# Charge and Shape on a Compact Surface: A Minibinder Against Elongation Factor Tu

The target is elongation factor Tu from Pseudomonadota, in the form of the chain shown here, which may be a single domain of the protein.

Target sequence: MENIIATVEISIDVPDPKVSGVRTGYSPHHKFARIDWLASGKHVYDDTDVHYPGETLKAKIKFASWEHMRDSVGVGDHFEILENDRLIGHGVVDAIL

Starting design, an 84-residue minibinder: MSKETREYFKEAFTEIMADLQELVMDPDSSEENFKGGIMYLKDAHFFAILGMKELGISEKDQKDIQKEAAEYYMENVLPKILAQ

The two are predicted to dock like this:
Amino acid sequence: MENIIATVEISIDVPDPKVSGVRTGYSPHHKFARIDWLASGKHVYDDTDVHYPGETLKAKIKFASWEHMRDSVGVGDHFEILENDRLIGHGVVDAIL
Amino acid sequence: MSKETREYFKEAFTEIMADLQELVMDPDSSEENFKGGIMYLKDAHFFAILGMKELGISEKDQKDIQKEAAEYYMENVLPKILAQ
């Protein structure tokens, strides 16, 4: 069961854009300002298509560490999306599920 | 330990095994998606173990819960995944 609904942007304006795209099952790290670790999370989008840099998507996200982070995540919170130290994009929390 | 807590962790380990099976079977998975999926599951496993330790669940009960999850998975979950 996913933990949040978020609006995510797969960014163009980054040093190494993810030109291969993303699809449901994409499992990057997430950096929230109030959380001291990079949180692994699995994305579920509204379709089965590949989505590319420049797109903004609605995503449901399930975090491996949710029980340790849920008190620090709220609606309107922003986060970075990363693969290790590679910035992929950004998101904003729309709902806590 | 309450039965709700025991079931919570049993379900967590069962889900990890199911997700791993589906990740391995996905014919459309890119190398990047596969690596990210494995990383997620390693973290999910780590946090399940950490959760049990933080709640003071004994080492014996931790092992028993993981064994129960594996038995449940093999008997009830894996056959359904493979039959798809």

Every structure and every ranking below was computed by a structure prediction model, and none has been tested at the bench.

## Helix 2 across the Ser40 strand and His68

The first design carried Asn33→Leu/Ala44→Ile, both on the binder's second helix, and it ranked lower than the starting design, which remained the incumbent. Asn33 had only grazed the target's Tyr26, whereas Leu33 lay against target Arg23 and Gly25. Ile44 likewise gained a fuller contact with target Ala64. Elsewhere, binder Asp19 lost its salt bridge with target Lys42, and Tyr40 exchanged target Phe63 for Ser27. The added greasy contact probably did not repay the lost charge pair.

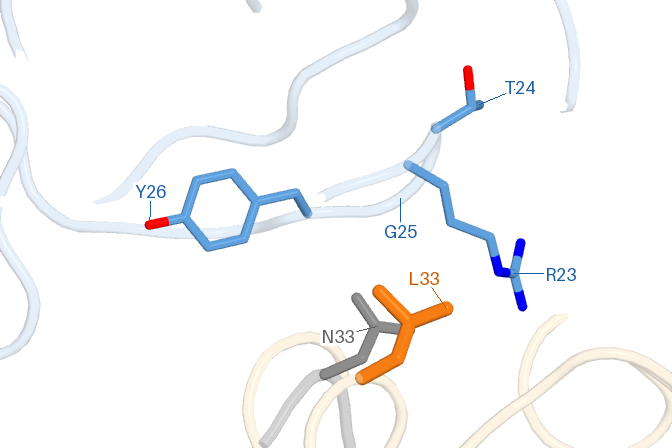
Asn33→Leu near target Arg23, Thr24, Gly25 and Tyr26, with the old side chain in gray, the new one in orange and the target's residues in blue. In every panel, a dashed line is a polar contact in that particular model; a bond that most other predictions lack is treated as absent in the text.

Next came Asp28→Glu/Tyr40→Asp, the first in a loop and the second in the middle of helix 2. This design ranked far lower, and the starting design stayed in place. Tyr40 had spread over target Ser40, Gly41, Lys42, Phe63 and Ala64, while Asp28 merely brushed Arg23. The model found no trustworthy placement for the variant, so its new contacts cannot be read. A small, charged aspartate probably cannot cover the area that an aromatic ring had filled.

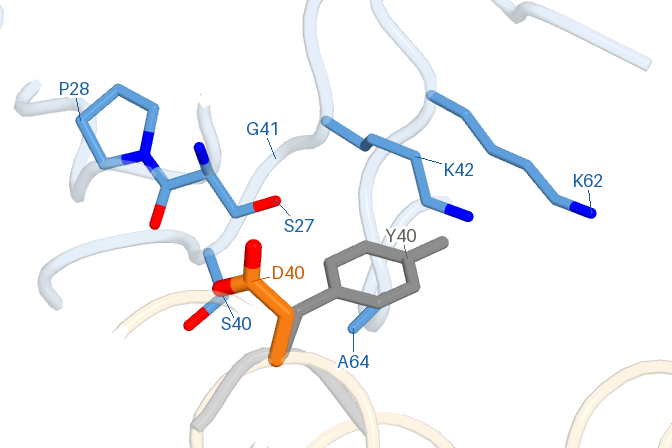
Tyr40→Asp, laid onto the earlier design's pose, near target Ser40, Gly41, Lys42 and Ala64.

Met39→Leu/Phe47→Val trimmed or reshaped two hydrophobic side chains on helix 2, and the result underperformed the incumbent in silico by a wide margin. The starting design was kept. Its Met39 lay against target His29, and its Phe47 against Ala64, Ser65 and His68. Again the variant had no dependable pose. Valine is much smaller than phenylalanine and lacks its ring, which may have left that patch poorly filled, although the two substitutions were not separated.

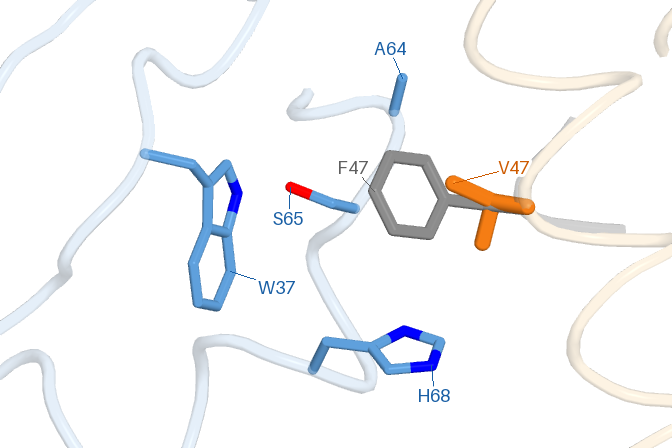
Phe47→Val near target Trp37, Ala64, Ser65 and His68.

In the design with Met39→Lys/Glu54→Arg, both substitutions brought positive charge to helix 2, and predicted affinity was far lower than the incumbent's. The starting design therefore carried on. Met39 had rested on target His29, and Glu54 had hydrogen-bonded to target His68. No reliable pose emerged for the pair. Arginine reverses the charge at position 54, which may have cost the bond to His68, but the share owed to each substitution is unknown.

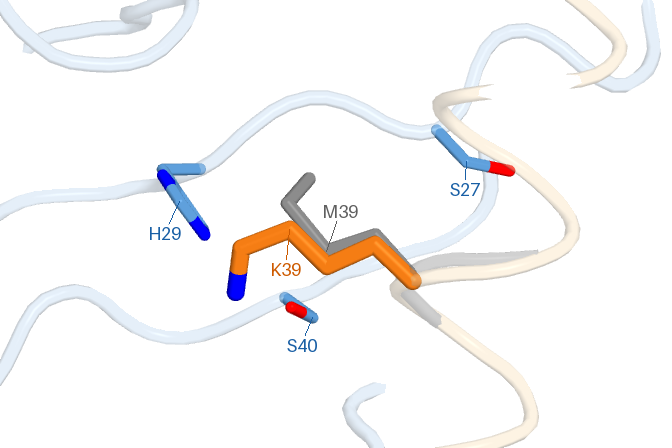
Met39→Lys, laid onto the earlier design's pose, near target Ser27, His29 and Ser40.

## Position 39 and the Lys18 corner

Met39→Asn/Lys60→Glu joined a helix 2 position facing the target to one on helix 3 with no steady target contact. This design ranked higher than the starting design and became the incumbent. The contacts do not explain why: Met39's hold on target His29 disappeared, Asn39 only skimmed target Ser40, and residue 60 stayed clear of the target before and after. The gain belongs to the pair, and its source remains open.

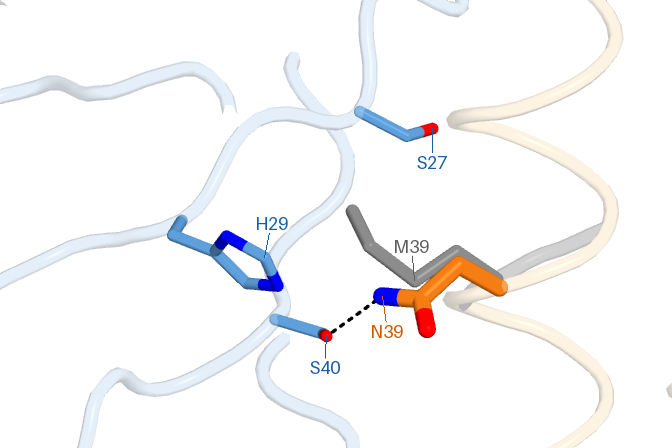
Met39→Asn near target Ser27, His29 and Ser40.

Built on that incumbent, the next design carried Asn33→Asp/Glu71→Asp. It was predicted to boost binding and was in turn carried forward. Asn33 had made only marginal contact with target Lys18 and Tyr26; Asp33 formed a salt bridge with Lys18. It also sat close to target Glu83, a like charge and so a likely drawback. Position 71, on helix 3, had no steady target contact with either residue. The new attraction to Lys18 is a plausible reason for the gain, though the pair was tested only together.

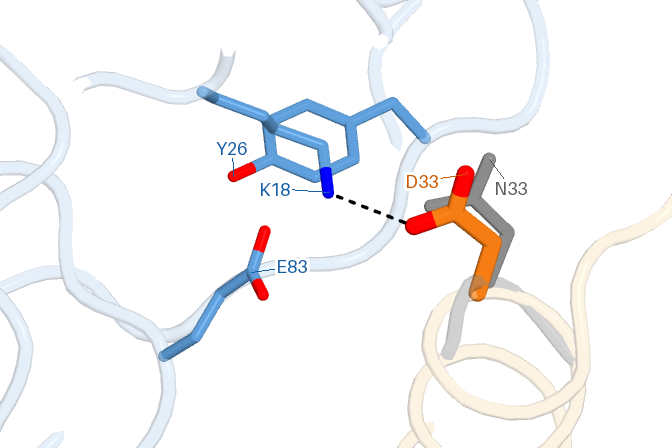
Asn33→Asp near target Lys18, Tyr26 and Glu83.

Glu32→Leu/Leu50→Ile changed two further helix 2 positions. The design ranked lower, leaving the incumbent with Asn39, Glu60, Asp33 and Asp71 unchanged. Glu32 had paired with target Arg86 while lying against Glu83, whose like charge was a cost. Leu32 kept no steady contact there. Ile50 only skimmed target His68, which Leu50 had covered more fully. Leucine cannot replace a charge pair, and that loss probably mattered, perhaps alongside the weaker contact at position 50.

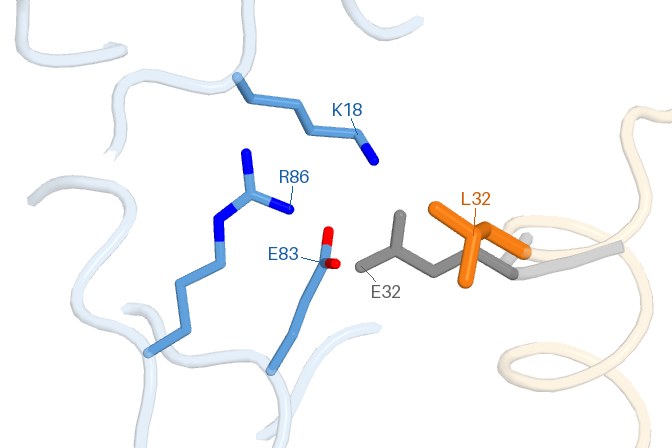
Glu32→Leu near target Lys18, Glu83 and Arg86.

## The Arg23 loop and the Ser40 contact

Asp26→Glu/Asp28→Asn fell in the loop that faces target Arg23. Predicted affinity was about level with the incumbent's, and the substitutions were not carried forward. Asp26 had formed a salt bridge with Arg23, and the backbone of Asp28 had hydrogen-bonded to the same residue. Glu26 made no steady contact, and Asn28 only grazed Arg23. Since so much local contact vanished at little predicted cost, this loop may contribute only modestly.

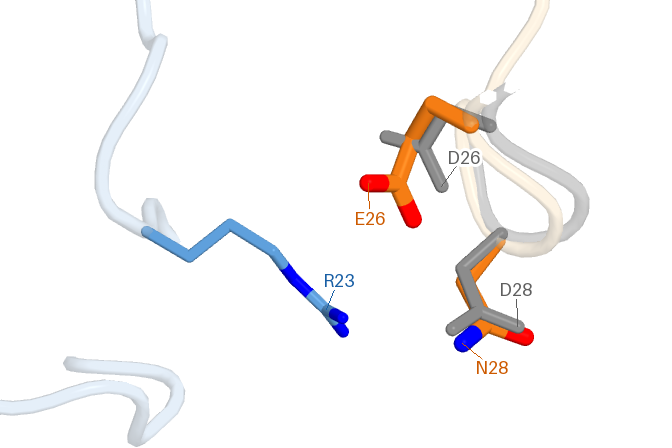
Asp26→Glu and Asp28→Asn near target Arg23.

With Asp43→Glu/Phe47→Ile, the design ranked lower and the incumbent held. Asp43 had hydrogen-bonded to target Ser40. Glu43 kept a bond to that residue, added others to the backbone of Ser40 and to Ser65, and reached Ala64. Ile47 still touched target Ser65 and His68 but lost Ala64, and Leu50 came away from His68. More hydrogen bonds did not bring a better prediction. The loss of an aromatic ring at position 47 may be part of the reason, but the pair leaves this unsettled.

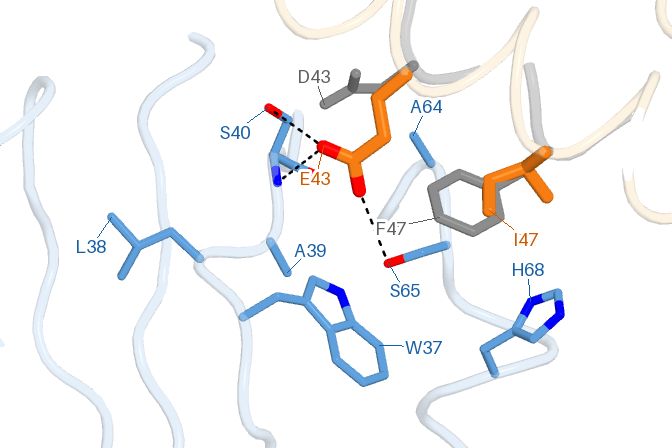
Asp43→Glu and Phe47→Ile near target Ser40, Ala64, Ser65 and His68.

Asp19→Lys/Asp33→Glu altered one acid on helix 1 and another on helix 2, and the outcome was far below the incumbent, which was retained. Lys19 lost the salt bridge that Asp19 had made with target Lys42. Glu33 turned from Lys18 to Arg23, while Asp26 lost its own pairing with Arg23 and Glu32 lost Arg86. Glu32 gained a hydrogen bond to Ser20, and Phe47 moved from Ala64 to Trp37. At position 19, lysine puts like charge near Lys42, a probable penalty; the longer acid at 33 also came with a rearranged charge network.

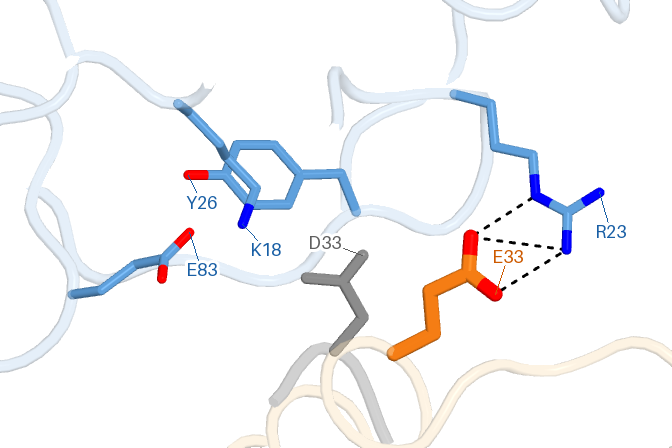
Asp33→Glu near target Lys18, Arg23, Tyr26 and Glu83.

Asn39→Met/Asp43→Leu restored the original residue at position 39 and placed a hydrophobic one at 43. It ranked far lower, so Asn39 and Asp43 stayed. Asp43 had hydrogen-bonded to target Ser40, which Asn39 only skimmed. The variant could not be placed with confidence. Leucine cannot form the side-chain hydrogen bond that aspartate made, a likely part of the loss, though the return to methionine may have added to it.

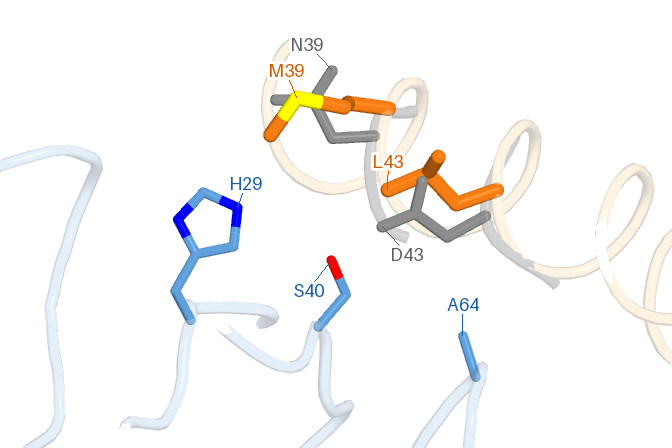
Asn39→Met and Asp43→Leu, laid onto the earlier design's pose, near target His29, Ser40 and Ala64.

## Helix 1 and the ground beneath Tyr40

Tyr8→Lys/Tyr40→Phe paired a helix 1 position with the broad aromatic contact on helix 2. The design came out level with the incumbent in silico and was not adopted. Lys8 gave up a slight touch on target Glu67. Phe40 still covered target Ser40, Gly41, Lys42, Phe63 and Ala64, and it reached Lys62 as well. Tyrosine and phenylalanine share an aromatic ring, so the ring probably matters more here than the hydroxyl.

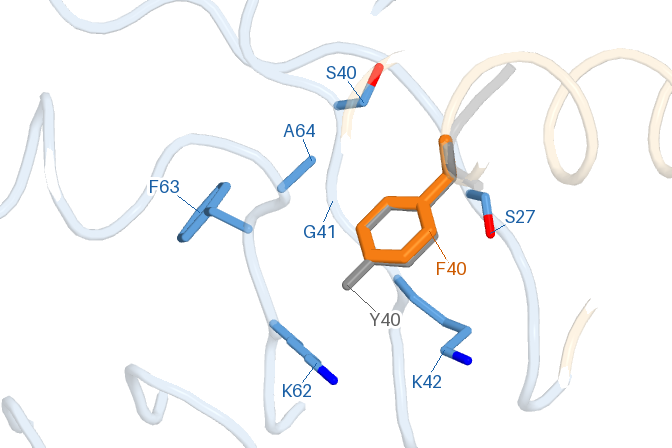
Tyr40→Phe near target Ser40, Gly41, Lys42, Lys62, Phe63 and Ala64.

Asp43→Val/Ala44→Ile placed two branched hydrophobic residues side by side, and predicted affinity was far lower; the incumbent was kept. Both new side chains lay against target Ala64, but Asp43's hydrogen bond to Ser40 was gone. Phe47 also left Ala64, Leu50 left His68, and Glu54 lost its hydrogen bond to His68. The extra bulk may have disturbed the neighboring contacts, while valine could not replace aspartate's polar one.

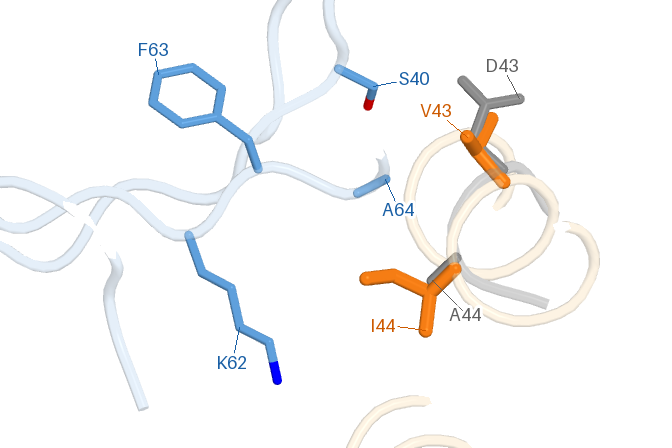
Asp43→Val and Ala44→Ile near target Ser40, Lys62, Phe63 and Ala64.

Tyr8→Phe/Glu15→Lys, both on helix 1, was predicted to diminish binding, and the incumbent remained. Glu15 had formed a salt bridge with target Lys62, whereas Lys15 had no steady partner. Phe8 lost the faint touch that Tyr8 had made on Glu67. Exchanging an acid for a base opposite a lysine turns attraction into likely repulsion, which is the simplest reading of the lower rank.

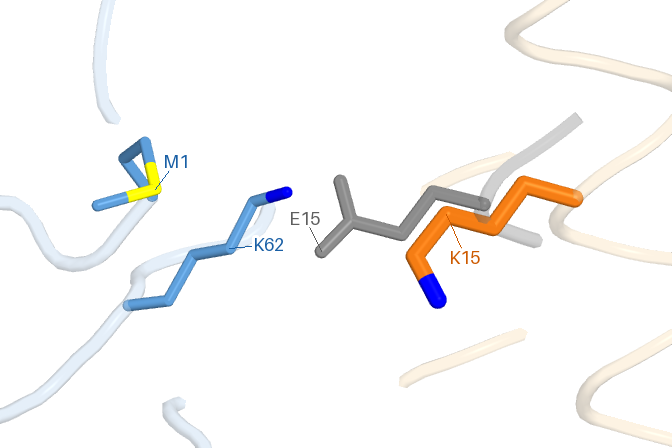
Glu15→Lys near target Met1 and Lys62.

## The start of helix 2 and its charged face

Ser29→Ile/Gly37→Thr combined a loop position with one on helix 2. The design outperformed the incumbent in silico and replaced it. Ile29 grazed target Arg23 much as Ser29 had, and Thr37 added a slight touch on Gly25 to the existing one on Ser27. Nearby, Asn39 gained a hydrogen bond to target His29, and Tyr40 now rested on Ser27. These secondary contacts may account for some of the gain, but neither substitution can be credited alone.

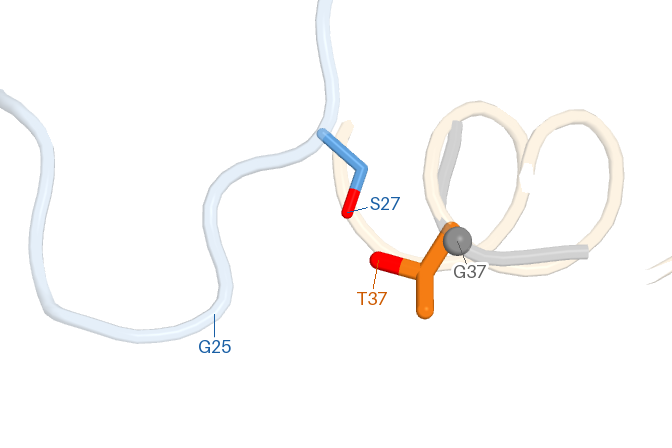
Gly37→Thr near target Gly25 and Ser27.

Glu32→Tyr/Phe47→Met, measured against that new incumbent, ranked far lower and was set aside. Glu32 had bridged target Lys18 and Arg86; Tyr32 lay against Glu83 and kept neither salt bridge. Met47 still touched Ala64, Ser65 and His68, as Phe47 had. The lost charge pairs are the clearest change, although methionine also lacks phenylalanine's ring, and the two effects cannot be divided.

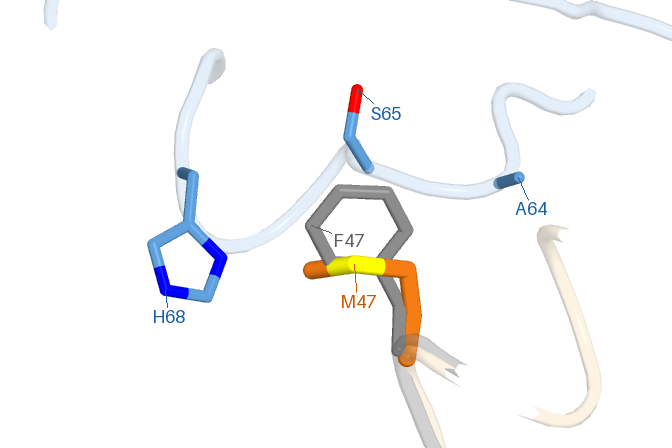
Phe47→Met near target Ala64, Ser65 and His68.

Tyr8→Lys/Asp33→His brought back a helix 1 substitution seen earlier, now with a new residue at position 33. Predicted affinity was far lower, and Asp33 was retained. His33 lay against target Arg23 and Gly25 and hydrogen-bonded to the backbone of Gly25, but the salt bridge with Lys18 was lost. Tyr40 meanwhile exchanged Ser27 for Phe63. Because Tyr8→Lys had accompanied a level result before, suspicion falls on position 33, where histidine lacks aspartate's negative charge.

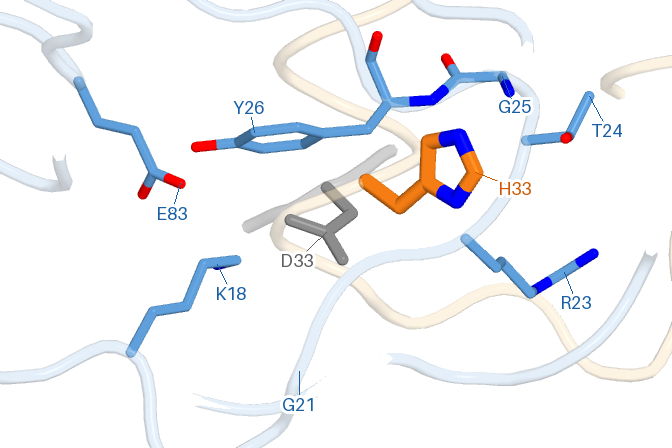
Asp33→His near target Lys18, Arg23, Gly25 and Glu83.

Glu32→Gln/Ala44→Arg then changed two helix 2 positions, and the design ranked far lower than the incumbent. Glu32 had bridged target Lys18 and Arg86, and Ala44 had sat lightly beside target Ala64. The variant's pose was too uncertain to interpret. Glutamine is close to glutamate in size but carries no charge, so it could not sustain those salt bridges; the much larger arginine at position 44 may also have done harm.

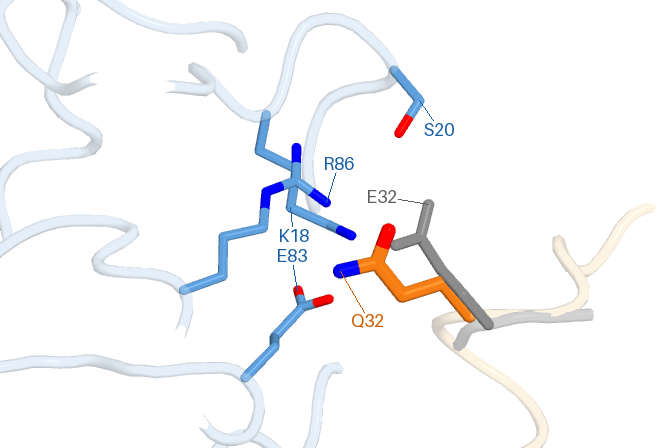
Glu32→Gln, laid onto the earlier design's pose, near target Lys18, Ser20, Glu83 and Arg86.

## The complete interface

The incumbent at the close, and the best design overall, was the one completed by Ser29→Ile/Gly37→Thr. It also carried Met39→Asn, Lys60→Glu, Asn33→Asp and Glu71→Asp. Its predicted affinity was far higher than the starting design's, and its interface was modelled with confidence.

Final design: MSKETREYFKEAFTEIMADLQELVMDPDISEEDFKGTINYLKDAHFFAILGMKELGISEEDQKDIQKEAADYYMENVLPKILAQ

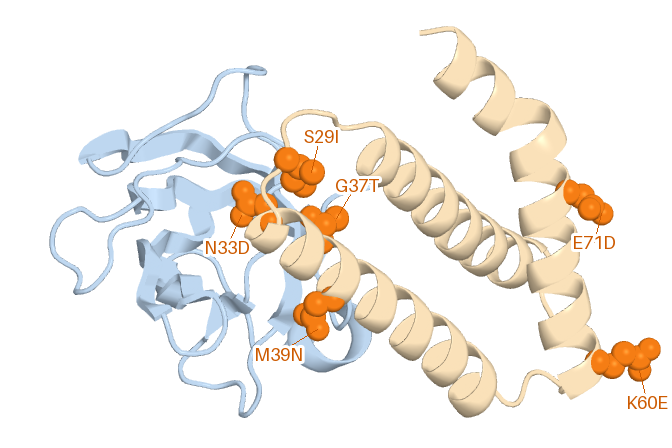
The whole final complex, with the target in pale blue, the binder in pale orange and the side chains that differ from the start as orange spheres.

## What this target wants from a binder

The predictions favor a binder whose acids meet the target's scattered basic residues. Glu32 serves Lys18 and Arg86, and leucine, tyrosine and glutamine there all appeared in lower-ranked designs. Asp33 serves Lys18; leucine, glutamate and histidine did not match it in the pairs tried. On helix 1, Glu15 faces Lys62 and Asp19 faces Lys42, and lysine at either position accompanied a loss. Asp26 pairs with Arg23, but its loop tolerated change.

Between these charges, position 40 favors an aromatic ring, with tyrosine and phenylalanine about equal and aspartate a poor substitute. Phenylalanine is favored at 47, since valine, isoleucine and methionine all came in weaker designs, though never alone. Aspartate suits 43 beside Ser40; glutamate, leucine and valine did not improve on it. Leu50 and Glu54 both meet His68, but the evidence for each comes from paired substitutions. Alanine is the safer choice at 44, where isoleucine and arginine appeared only in losing pairs.

Asparagine at 39 belongs to the best design, but its benefit was never isolated, and neither were those of the substitutions at 29, 37, 60 and 71. What the predictions advise against is placing basic residues opposite the target's lysines, trading salt bridges for greasy contact, and judging a substitution by its number of new contacts alone.